# Computed determinants of binding to a helix-turn-helix transcriptional regulator

## The covered surface

The target was a helix-turn-helix transcriptional regulator, or possibly one domain of it. The surface covered by the binder was largely nonpolar. Leu31 and Leu33 lay at one end, beside a loop containing Gly35 and Asn37. Val88, Val91, Pro92 and Leu95 formed a central ridge, and Tyr117, Met125 and Leu128 a further patch. Charged residues bordered this surface: Glu41 and Asp74 were acidic, Lys85, Lys112 and Arg131 basic.

Target sequence: MKTATMRSACPISCTLDVLGDKWSLLIMRDLLLFGTNSFGEFLLSDEKIARNILADRLEVLVKEAFIVKEVSPDNKSKFLYYPTKKGVDLVPMLLQLAAWSQKHNPSCKPKKEVAAYTDSKGKAMRDLKKRIRQ

The binder was a 65-residue miniprotein that met this surface with two helices. The first carried Leu7, Tyr8, Phe15 and Arg18, and the second Tyr52, Phe55, Leu60 and Ile63.

Starting binder sequence: MSPEDELYYRTGQMFRARAKYVKQVEKIKRKGATKKRLKKRARLKRKLDRAYDRFLAAALKVINQ

Predicted structure:
């Protein structure tokens, strides 16, 4: 893998070498937790990623096999992005990252997509189970 | 099916449900809202919400294993 410099063999360090910029995990958040998957949708993020940065980071995420880029079946001039299994494996990490931040920074205000997890693990789990069974 | 395999499956189902919902939203933008179109959008939104709930449950199962 030649797109990131390996600073050490520590797995946390290895993760940061690939995902440690300000944008890659936010792009994966938008894809995995908010379901956005077109370039135009990613540009609408609350953090206001610049067009050139988004294009660069998407290319890296494709090259690193977190996502695949596909031609839209409804519009041949439009691309859609989908997570790989490697990309989907980030879902638990993103939820735990959000939970940690919510616990330690009361200014965090999670969107509804993650709020059940970050508010109360026990209560959120019970409420979710009720909705699925009903 | 392992919890991780279920999570991957549910992620795909969520994207399928979302694609249908987004397509209906775009149709309403192009052709305008009718009662029939708004009713279909609401039904697709409920399906998307259910798919997201199952996705989240699968994710929590991975975390808690």
């Amino acid at each position: 893998m030649k797109t990131a410099t390996m600073r050490s063999a520590c797995p946390i360090s290895c993760t940061l070498d690939v995902l440690g910029d300000k944008w890659s995990l936010l792009i994966m958040r938008d894809l995995l937790l908010f379901g956005t998957n077109s370039f135009g949708e990613f540009l609408l993020s609350d953090e206001k990623i610049a067009r050139n940065i988004l294009a660069d980071r998407l290319e890296v995420l494709v090259k690193e096999a977190f996502i695949v880029k596909e031609v839209s079946p409804d519009n041949k001039s439009k691309f859609l992005y989908y997570p790989t299994k490697k990309g989907v494996d980030l879902v638990p990490m993103l939820l735990q990252l959000a939970a940690w931040s919510q616990k330690h920074n009361p200014s965090c205000k999670p969107k509804k997509e993650v709020a059940a997890y970050t508010d109360s693990k026990g209560k959120a789990m019970r409420d979710l189970k009720k909705r699925i069974r009903q | 099916m392992s919890p991780e395999d279920e999570l991957y499956y549910r992620t795909g189902q969520m994207f399928r449900a979302r694609a249908k919902y987004v397509k209906q939203v775009e149709k309403i933008k192009r052709k305008g809202a009718t009662k029939k179109r708004l009713k279909k959008r609401a039904r697709l939104k409920r399906k998307l919400d259910r798919a997201y709930d199952r996705f989240l449950a699968a994710a929590l199962k991975v975390i808690n294993q």

All structures, and all gains, losses and ties described below, were computed estimates; nothing was measured. Each mutant was compared with the working design, meaning the best design so far.

## Arg131, the central ridge and Glu113

The first mutant carried D53R + F55Q, both in the binder's second helix. As a set, these substitutions were predicted to match the working design. Asp53 had formed a salt bridge with the target's Arg131, and Arg53 made no steady contact. Phe55 had lain against the target's Leu33 and Val91, whereas Gln55 made a side-chain hydrogen bond to the backbone of Leu32. The new polar contact may have offset some of the loss, but the pair cannot show what either substitution did alone. The working design was unchanged.

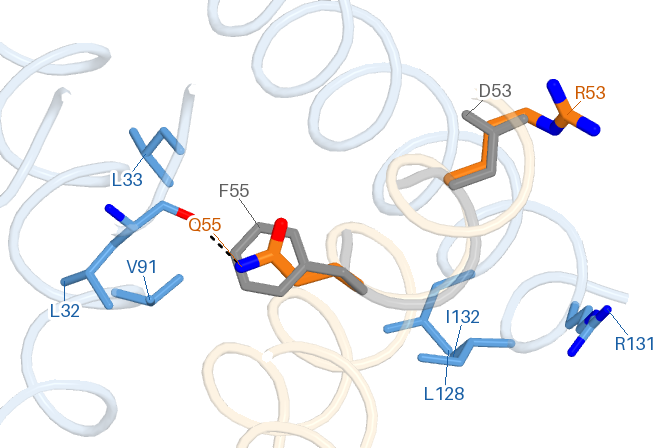
D53R and F55Q beside the target's Leu33, Val91, Leu128 and Arg131, with old side chains in gray, new ones in orange and target residues in blue. In every panel, a dashed line is a polar contact in that particular model; the text goes by what most predictions agree on, which may be fewer bonds.

The next mutant was L7M, in the first helix. The predicted outcome was a gain of affinity, and Met7 was carried forward. Both leucine and methionine packed against the target's Val88 and Pro92, so the direct contacts did not account for the gain. Nearby, the binder's Tyr8 acquired a hydrogen bond to the target's Asp89, while Asp5 lost its salt bridge with Lys85. A flexible nonpolar side chain evidently suited this ridge in the model.

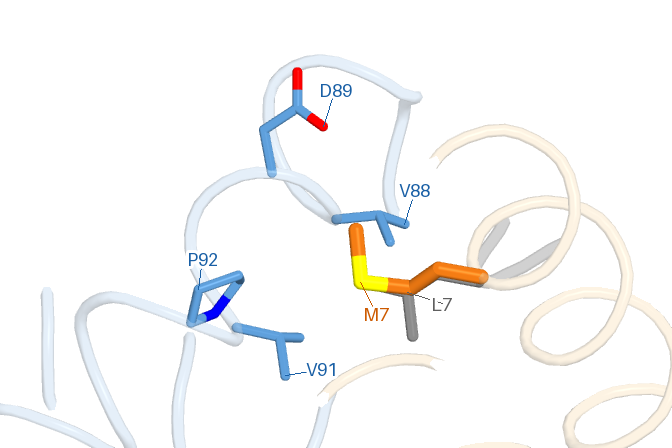
L7M beside the target's Val88, Asp89, Val91 and Pro92.

Y52V followed, in the second helix. Under this substitution, predicted affinity for the target went down. Tyr52 had packed against the target's Leu33 and Glu113 and had hydrogen-bonded through its side chain to the backbone of Glu113. Val52 made no steady contact. The likely reason is that valine is smaller and has no hydroxyl group, so it could replace neither interaction. Tyr52 was kept.

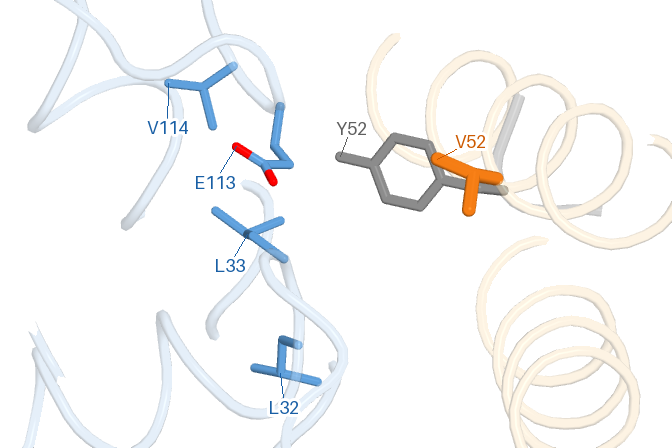
Y52V beside the target's Leu32, Leu33, Glu113 and Val114.

## The Gly35 loop and its nonpolar flank

R18A shortened a side chain in the first helix. The predicted affinity of the binder moved sharply downward. Arg18 had packed against the target's Gly35 and hydrogen-bonded to the backbone of Leu31. The alanine mutant gave no reliable placement, so its own contacts could not be read. Alanine has neither the length nor the charge of arginine, which plausibly explains the loss. Arg18 stayed.

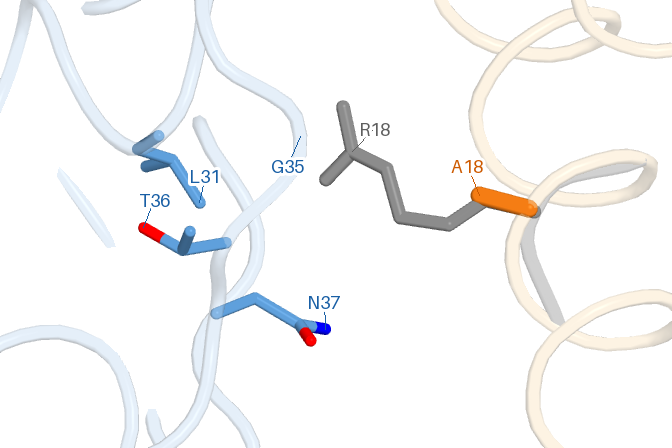
R18A, laid onto the earlier design's pose, beside the target's Leu31, Gly35, Thr36 and Asn37.

F55G + V62L altered two nonpolar positions in the second helix. With both in place, the binder was predicted to grip the target much worse. Phe55 had covered the target's Leu33 and Val91, and Val62 had touched Pro92. The model did not settle on a trustworthy arrangement for the mutant. Removing the whole aromatic side chain at position 55 is a plausible cause, but V62L was never tested alone. Neither substitution was retained.

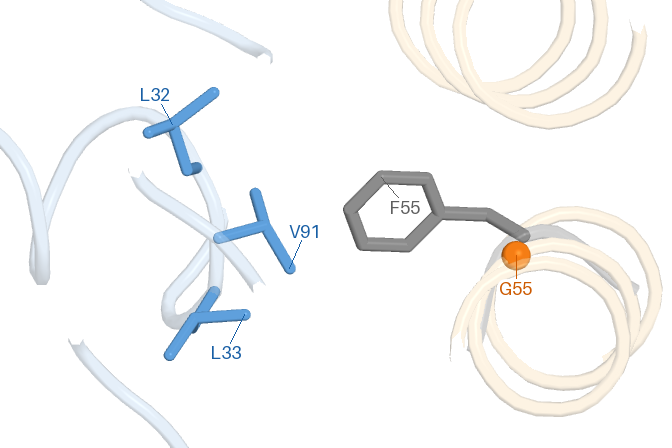
F55G, laid onto the earlier design's pose, beside the target's Leu32, Leu33 and Val91.

M7L + R18Y restored the original leucine at position 7 and placed an aromatic residue at position 18. The combined change seemed, by prediction, to hurt badly. Leu7 still packed against the target's Val88 and Pro92, and also reached Val91. Tyr18 kept contact with Gly35 and hydrogen-bonded to Glu41, but lost arginine's bond to the backbone of Leu31. Tyrosine's lack of positive charge may have mattered near Glu41, although the two substitutions were not separated. Met7 and Arg18 both remained.

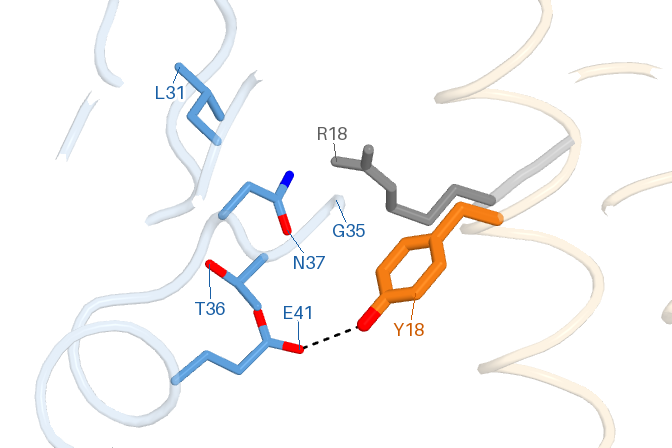
R18Y beside the target's Leu31, Gly35, Asn37 and Glu41.

## The Lys85 edge and the Tyr117 patch

Y8V + I63M changed one residue in each helix. The set was predicted to fall far short of the working design. Tyr8 had packed against the target's Lys85, Val88 and Asp89 and hydrogen-bonded to Asp89; Ile63 had packed against Pro92, Leu95 and Tyr117. No dependable pose emerged for the mutant. Valine cannot form tyrosine's side-chain hydrogen bond, which may have contributed, but the share due to I63M is unknown. Both original residues were kept.

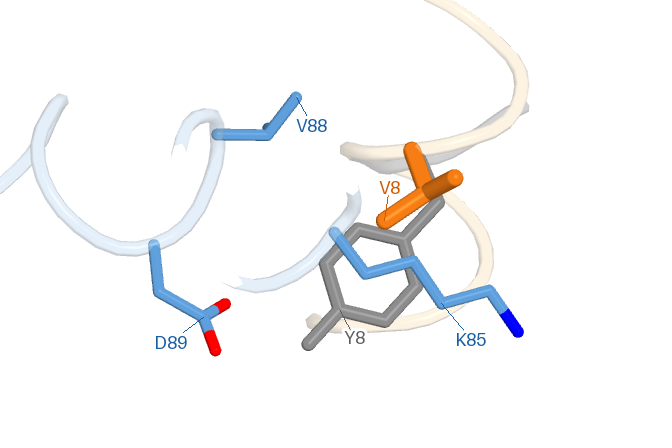
Y8V, laid onto the earlier design's pose, beside the target's Lys85, Val88 and Asp89.

Y8H + L60F came next. The predicted outcome was a loss of affinity. His8 kept the hydrogen bond to the target's Asp89 and the packing against Lys85 and Val88, losing only its packing against Asp89. Phe60 still met Tyr117 and Met125 and added Leu95, Ala116 and Leu128. The contacts therefore do not explain the loss: the larger aromatic ring touched more of the target without any predicted benefit. The working design stood.

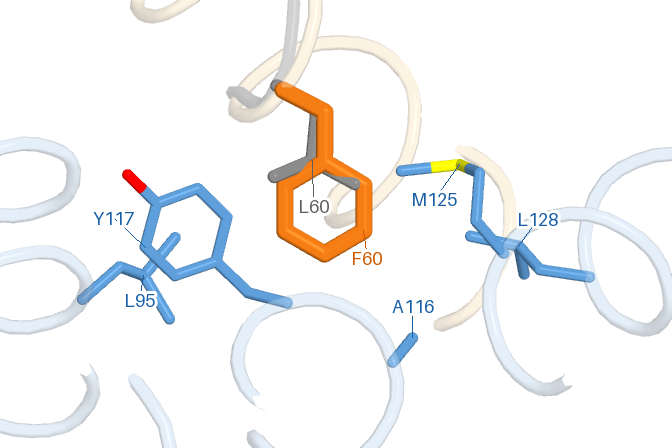
L60F beside the target's Leu95, Ala116, Tyr117, Met125 and Leu128.

Y8L + Y52D replaced a tyrosine in each helix. Under this pair, predicted affinity went down steeply. Tyr8 had served the Lys85–Asp89 edge, and Tyr52 had packed against the target's Leu33 and Glu113. The mutant's placement was too uncertain to interpret. One plausible reason is charge, since Asp52 would bring a negative side chain towards the target's Glu113, but the effect of Y8L cannot be separated from it. Both tyrosines were retained.

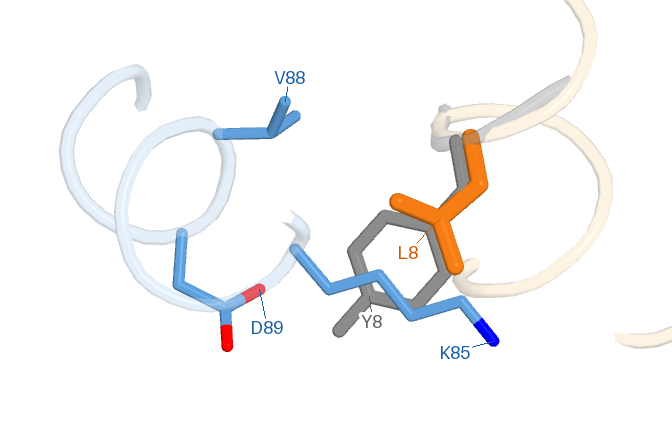
Y8L, laid onto the earlier design's pose, beside the target's Lys85, Val88 and Asp89.

M14R + L60I joined a change in the first helix to one in the second. The predicted affinity moved upward, and both substitutions were carried forward. Met14 had made only marginal contact with the target's Leu32, whereas Arg14 hydrogen-bonded through its side chain to the backbone of Leu32 and Leu33. Ile60 packed against Tyr117 and Met125, just as Leu60 had. The new polar contacts may account for the gain, though the pair does not isolate them. Elsewhere, the binder's Arg18 gained a hydrogen bond to the target's Asn37.

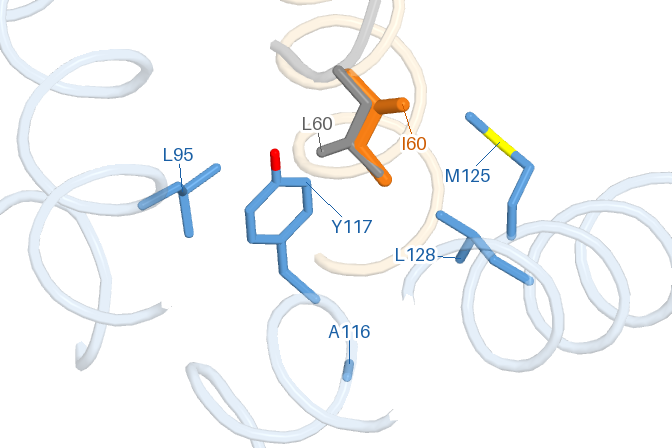
L60I beside the target's Leu95, Ala116, Tyr117, Met125 and Leu128.

## The outer second helix, with returns to Glu41 and Tyr117

R50K exchanged one basic residue for another in the second helix. With it, the binder was predicted to grip the target about the same. Arg50 had no steady contact, and Lys50 only grazed the target's Gln134. With charge preserved and little contact at stake, a tie was unsurprising. Arg50 was left in place.

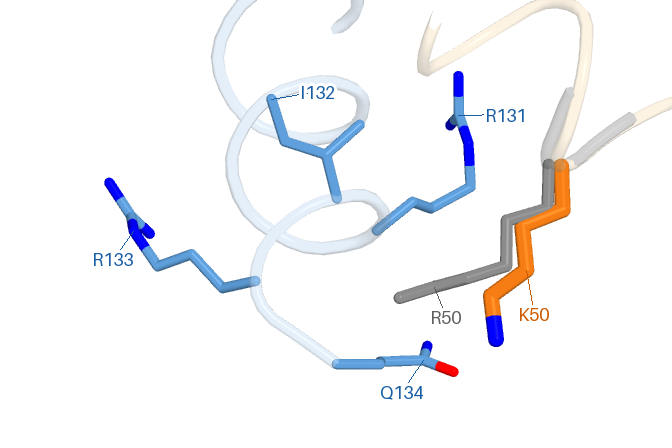
R50K beside the target's Arg131, Ile132, Arg133 and Gln134.

R18Y + I60L revisited two earlier positions. The combination seemed, by prediction, to hurt. In the working design Arg18 formed a salt bridge with the target's Glu41 and hydrogen bonds to Asn37 and the backbone of Gly35. Tyr18 kept only a hydrogen bond and packing at Glu41. Leu60 preserved the contacts with Tyr117 and Met125, so the loss is more readily linked to position 18, where the salt bridge disappeared; the pairing leaves this unproven. Arg18 and Ile60 stayed.

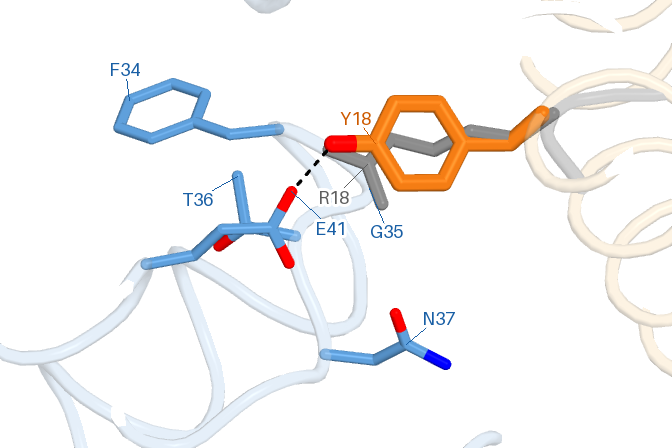
R18Y beside the target's Gly35, Asn37 and Glu41.

R54N shortened a basic side chain in the second helix to a neutral one. The mutant was predicted to match the working design. Both Arg54 and Asn54 made only fleeting contact with the target's Ile132, so little was available to lose. The substitution was not adopted.

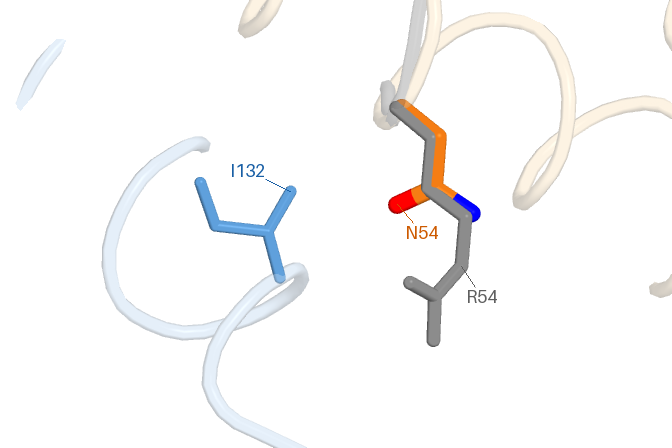
R54N beside the target's Ile132.

I60V trimmed the side chain facing the Tyr117 patch. The predicted outcome was no change in affinity. Val60 maintained the packing against the target's Tyr117 and Met125, which suggests that a slightly smaller branched nonpolar residue was sufficient there. Ile60 remained in the working design.

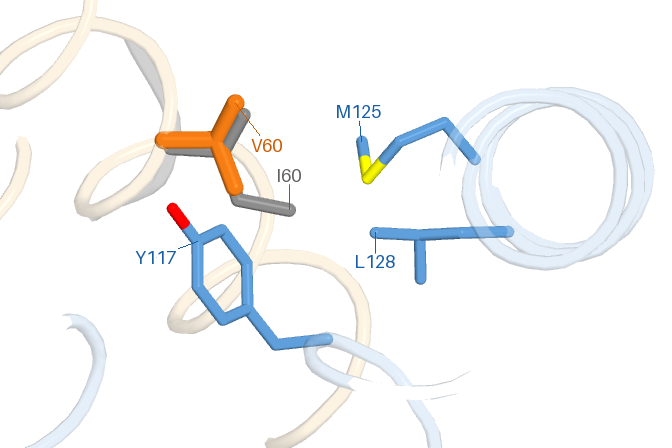
I60V beside the target's Tyr117, Met125 and Leu128.

## The Leu32–Leu33 backbone and the remaining margins

R14Y tested the first-helix arginine on its own. Under this substitution, predicted affinity held steady. Arg14's hydrogen bonds to the backbone of the target's Leu32 and Leu33 were lost, and Tyr14 made only slight contact with Leu32, Leu33 and Gly35. Other shifts accompanied the change: the binder's Arg54 hydrogen-bonded to the backbone of Ile132, and Ile60 reached Ala116. These may have compensated, but the contacts do not settle the matter. Arg14 was kept.

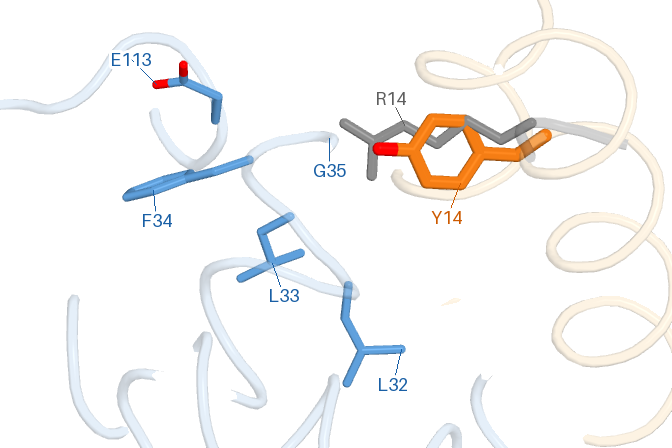
R14Y beside the target's Leu32, Leu33, Phe34, Gly35 and Glu113.

R18Q + L56G changed both helices. The binder's predicted affinity moved downward. Gln18 retained packing against the target's Gly35 and the hydrogen bond to its backbone, but lost Arg18's interactions with Asn37 and Glu41. Leu56 had packed against Leu95, Ala116 and Leu128, while Gly56 only brushed Tyr117. Loss of charge at position 18 and of nonpolar bulk at position 56 are both plausible causes, and they cannot be apportioned. Neither change was accepted.

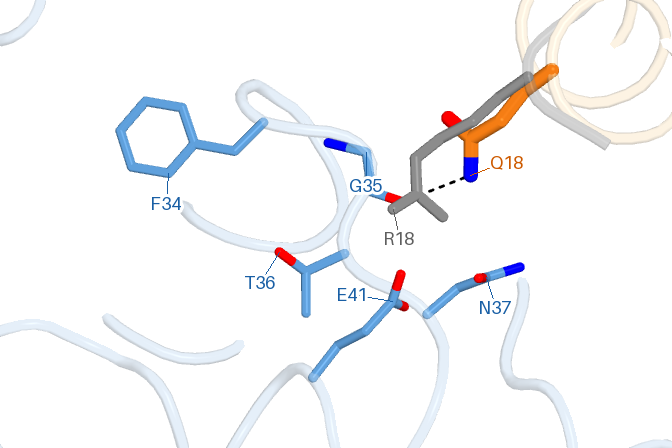
R18Q beside the target's Gly35, Thr36, Asn37 and Glu41.

N64H introduced an aromatic ring near the end of the second helix. With it, the binder was predicted to hold the target about as well as before. Asn64 had no steady contact, and His64 only skimmed the target's Tyr117, too little to suggest a useful new interaction. Asn64 stayed.

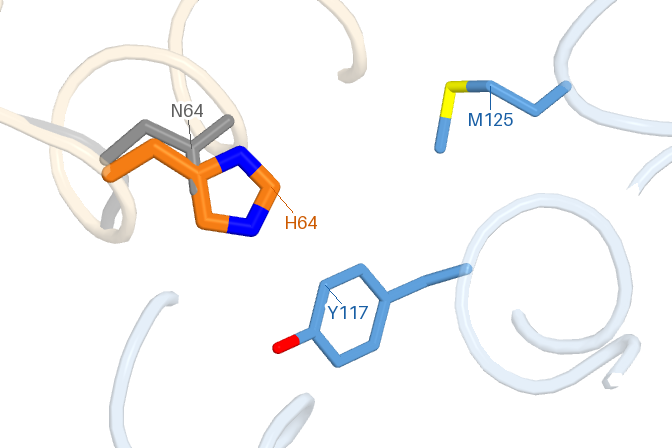
N64H beside the target's Tyr117 and Met125.

R50E + R54K reversed one charge and conserved another. Together, the changes seemed to do nothing to predicted affinity. Neither Glu50 nor Lys54 made steady contact with the target, and the arginines they replaced had contributed little. Distance from a firm contact is the simplest reading, although opposing small effects cannot be excluded. The working design was again unchanged.

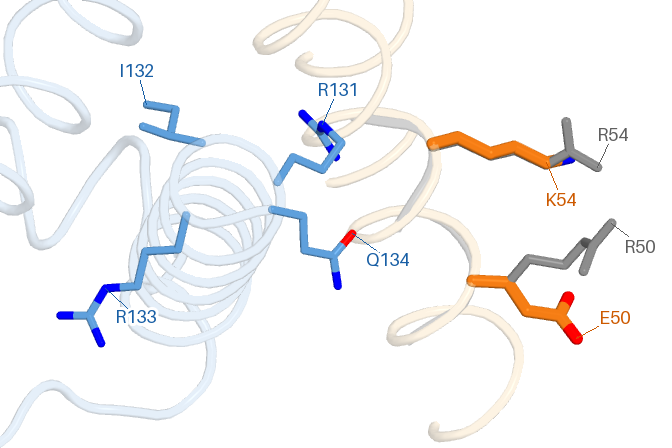
R50E and R54K beside the target's Arg131, Ile132, Arg133 and Gln134.

The best design overall was therefore the one carrying L7M, M14R and L60I. It was predicted to bind far better than the starting binder.

Final binder sequence: MSPEDEMYYRTGQRFRARAKYVKQVEKIKRKGATKKRLKKRARLKRKLDRAYDRFLAAAIKVINQ

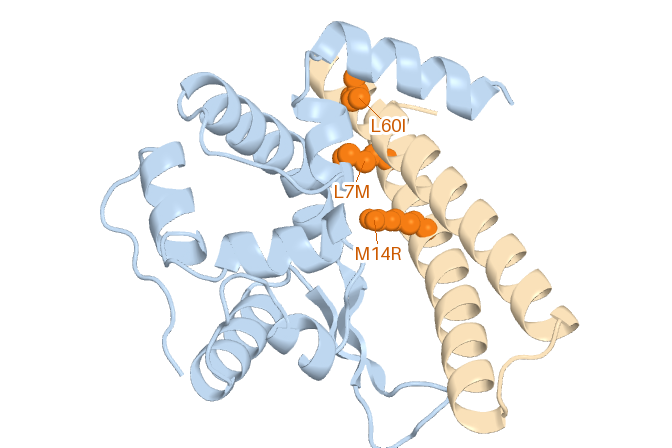
The whole final complex, with the target in pale blue, the binder in pale orange and the side chains that differ from the start as orange spheres.

## What this target asks of a binder

The predictions favor a nonpolar core bordered by a few well-placed polar groups. Position 7 should carry a flexible nonpolar side chain against the target's Val88 and Pro92; methionine was favored over leucine in the direct comparison. Position 60 should remain nonpolar towards Tyr117 and Met125. Isoleucine and valine were predicted to be equivalent there, while phenylalanine offered no evident advantage in its one paired test.

Arginine is the favored residue at position 18, beside the target's Gly35, Asn37 and Glu41. Alanine was strongly disfavored on its own, and every set containing tyrosine or glutamine there also lost predicted affinity. Position 52 favors tyrosine, which combines nonpolar contact at Leu33 with a hydrogen bond to the backbone of Glu113; valine alone was worse. Tyrosine also appears suitable at position 8, near Lys85, Val88 and Asp89, but its replacements were tested only in combination.

Other positions call for more caution. Arginine at position 14 arrived with a predicted gain, yet tyrosine later matched it, so its hydrogen bonds were not shown to be essential. Phenylalanine at position 55 covers Leu33 and Val91, but glutamine was tolerated alongside D53R, whereas glycine appeared in a strongly disfavored pair. Nonpolar bulk at position 56 is a sensible choice, though its loss was not tested alone. Positions 50, 54 and 64 lie at the margin, where the substitutions tried made no predicted difference. The predictions advise against giving up the arginine at 18 or the tyrosine at 52, and against expecting added contacts alone to improve binding.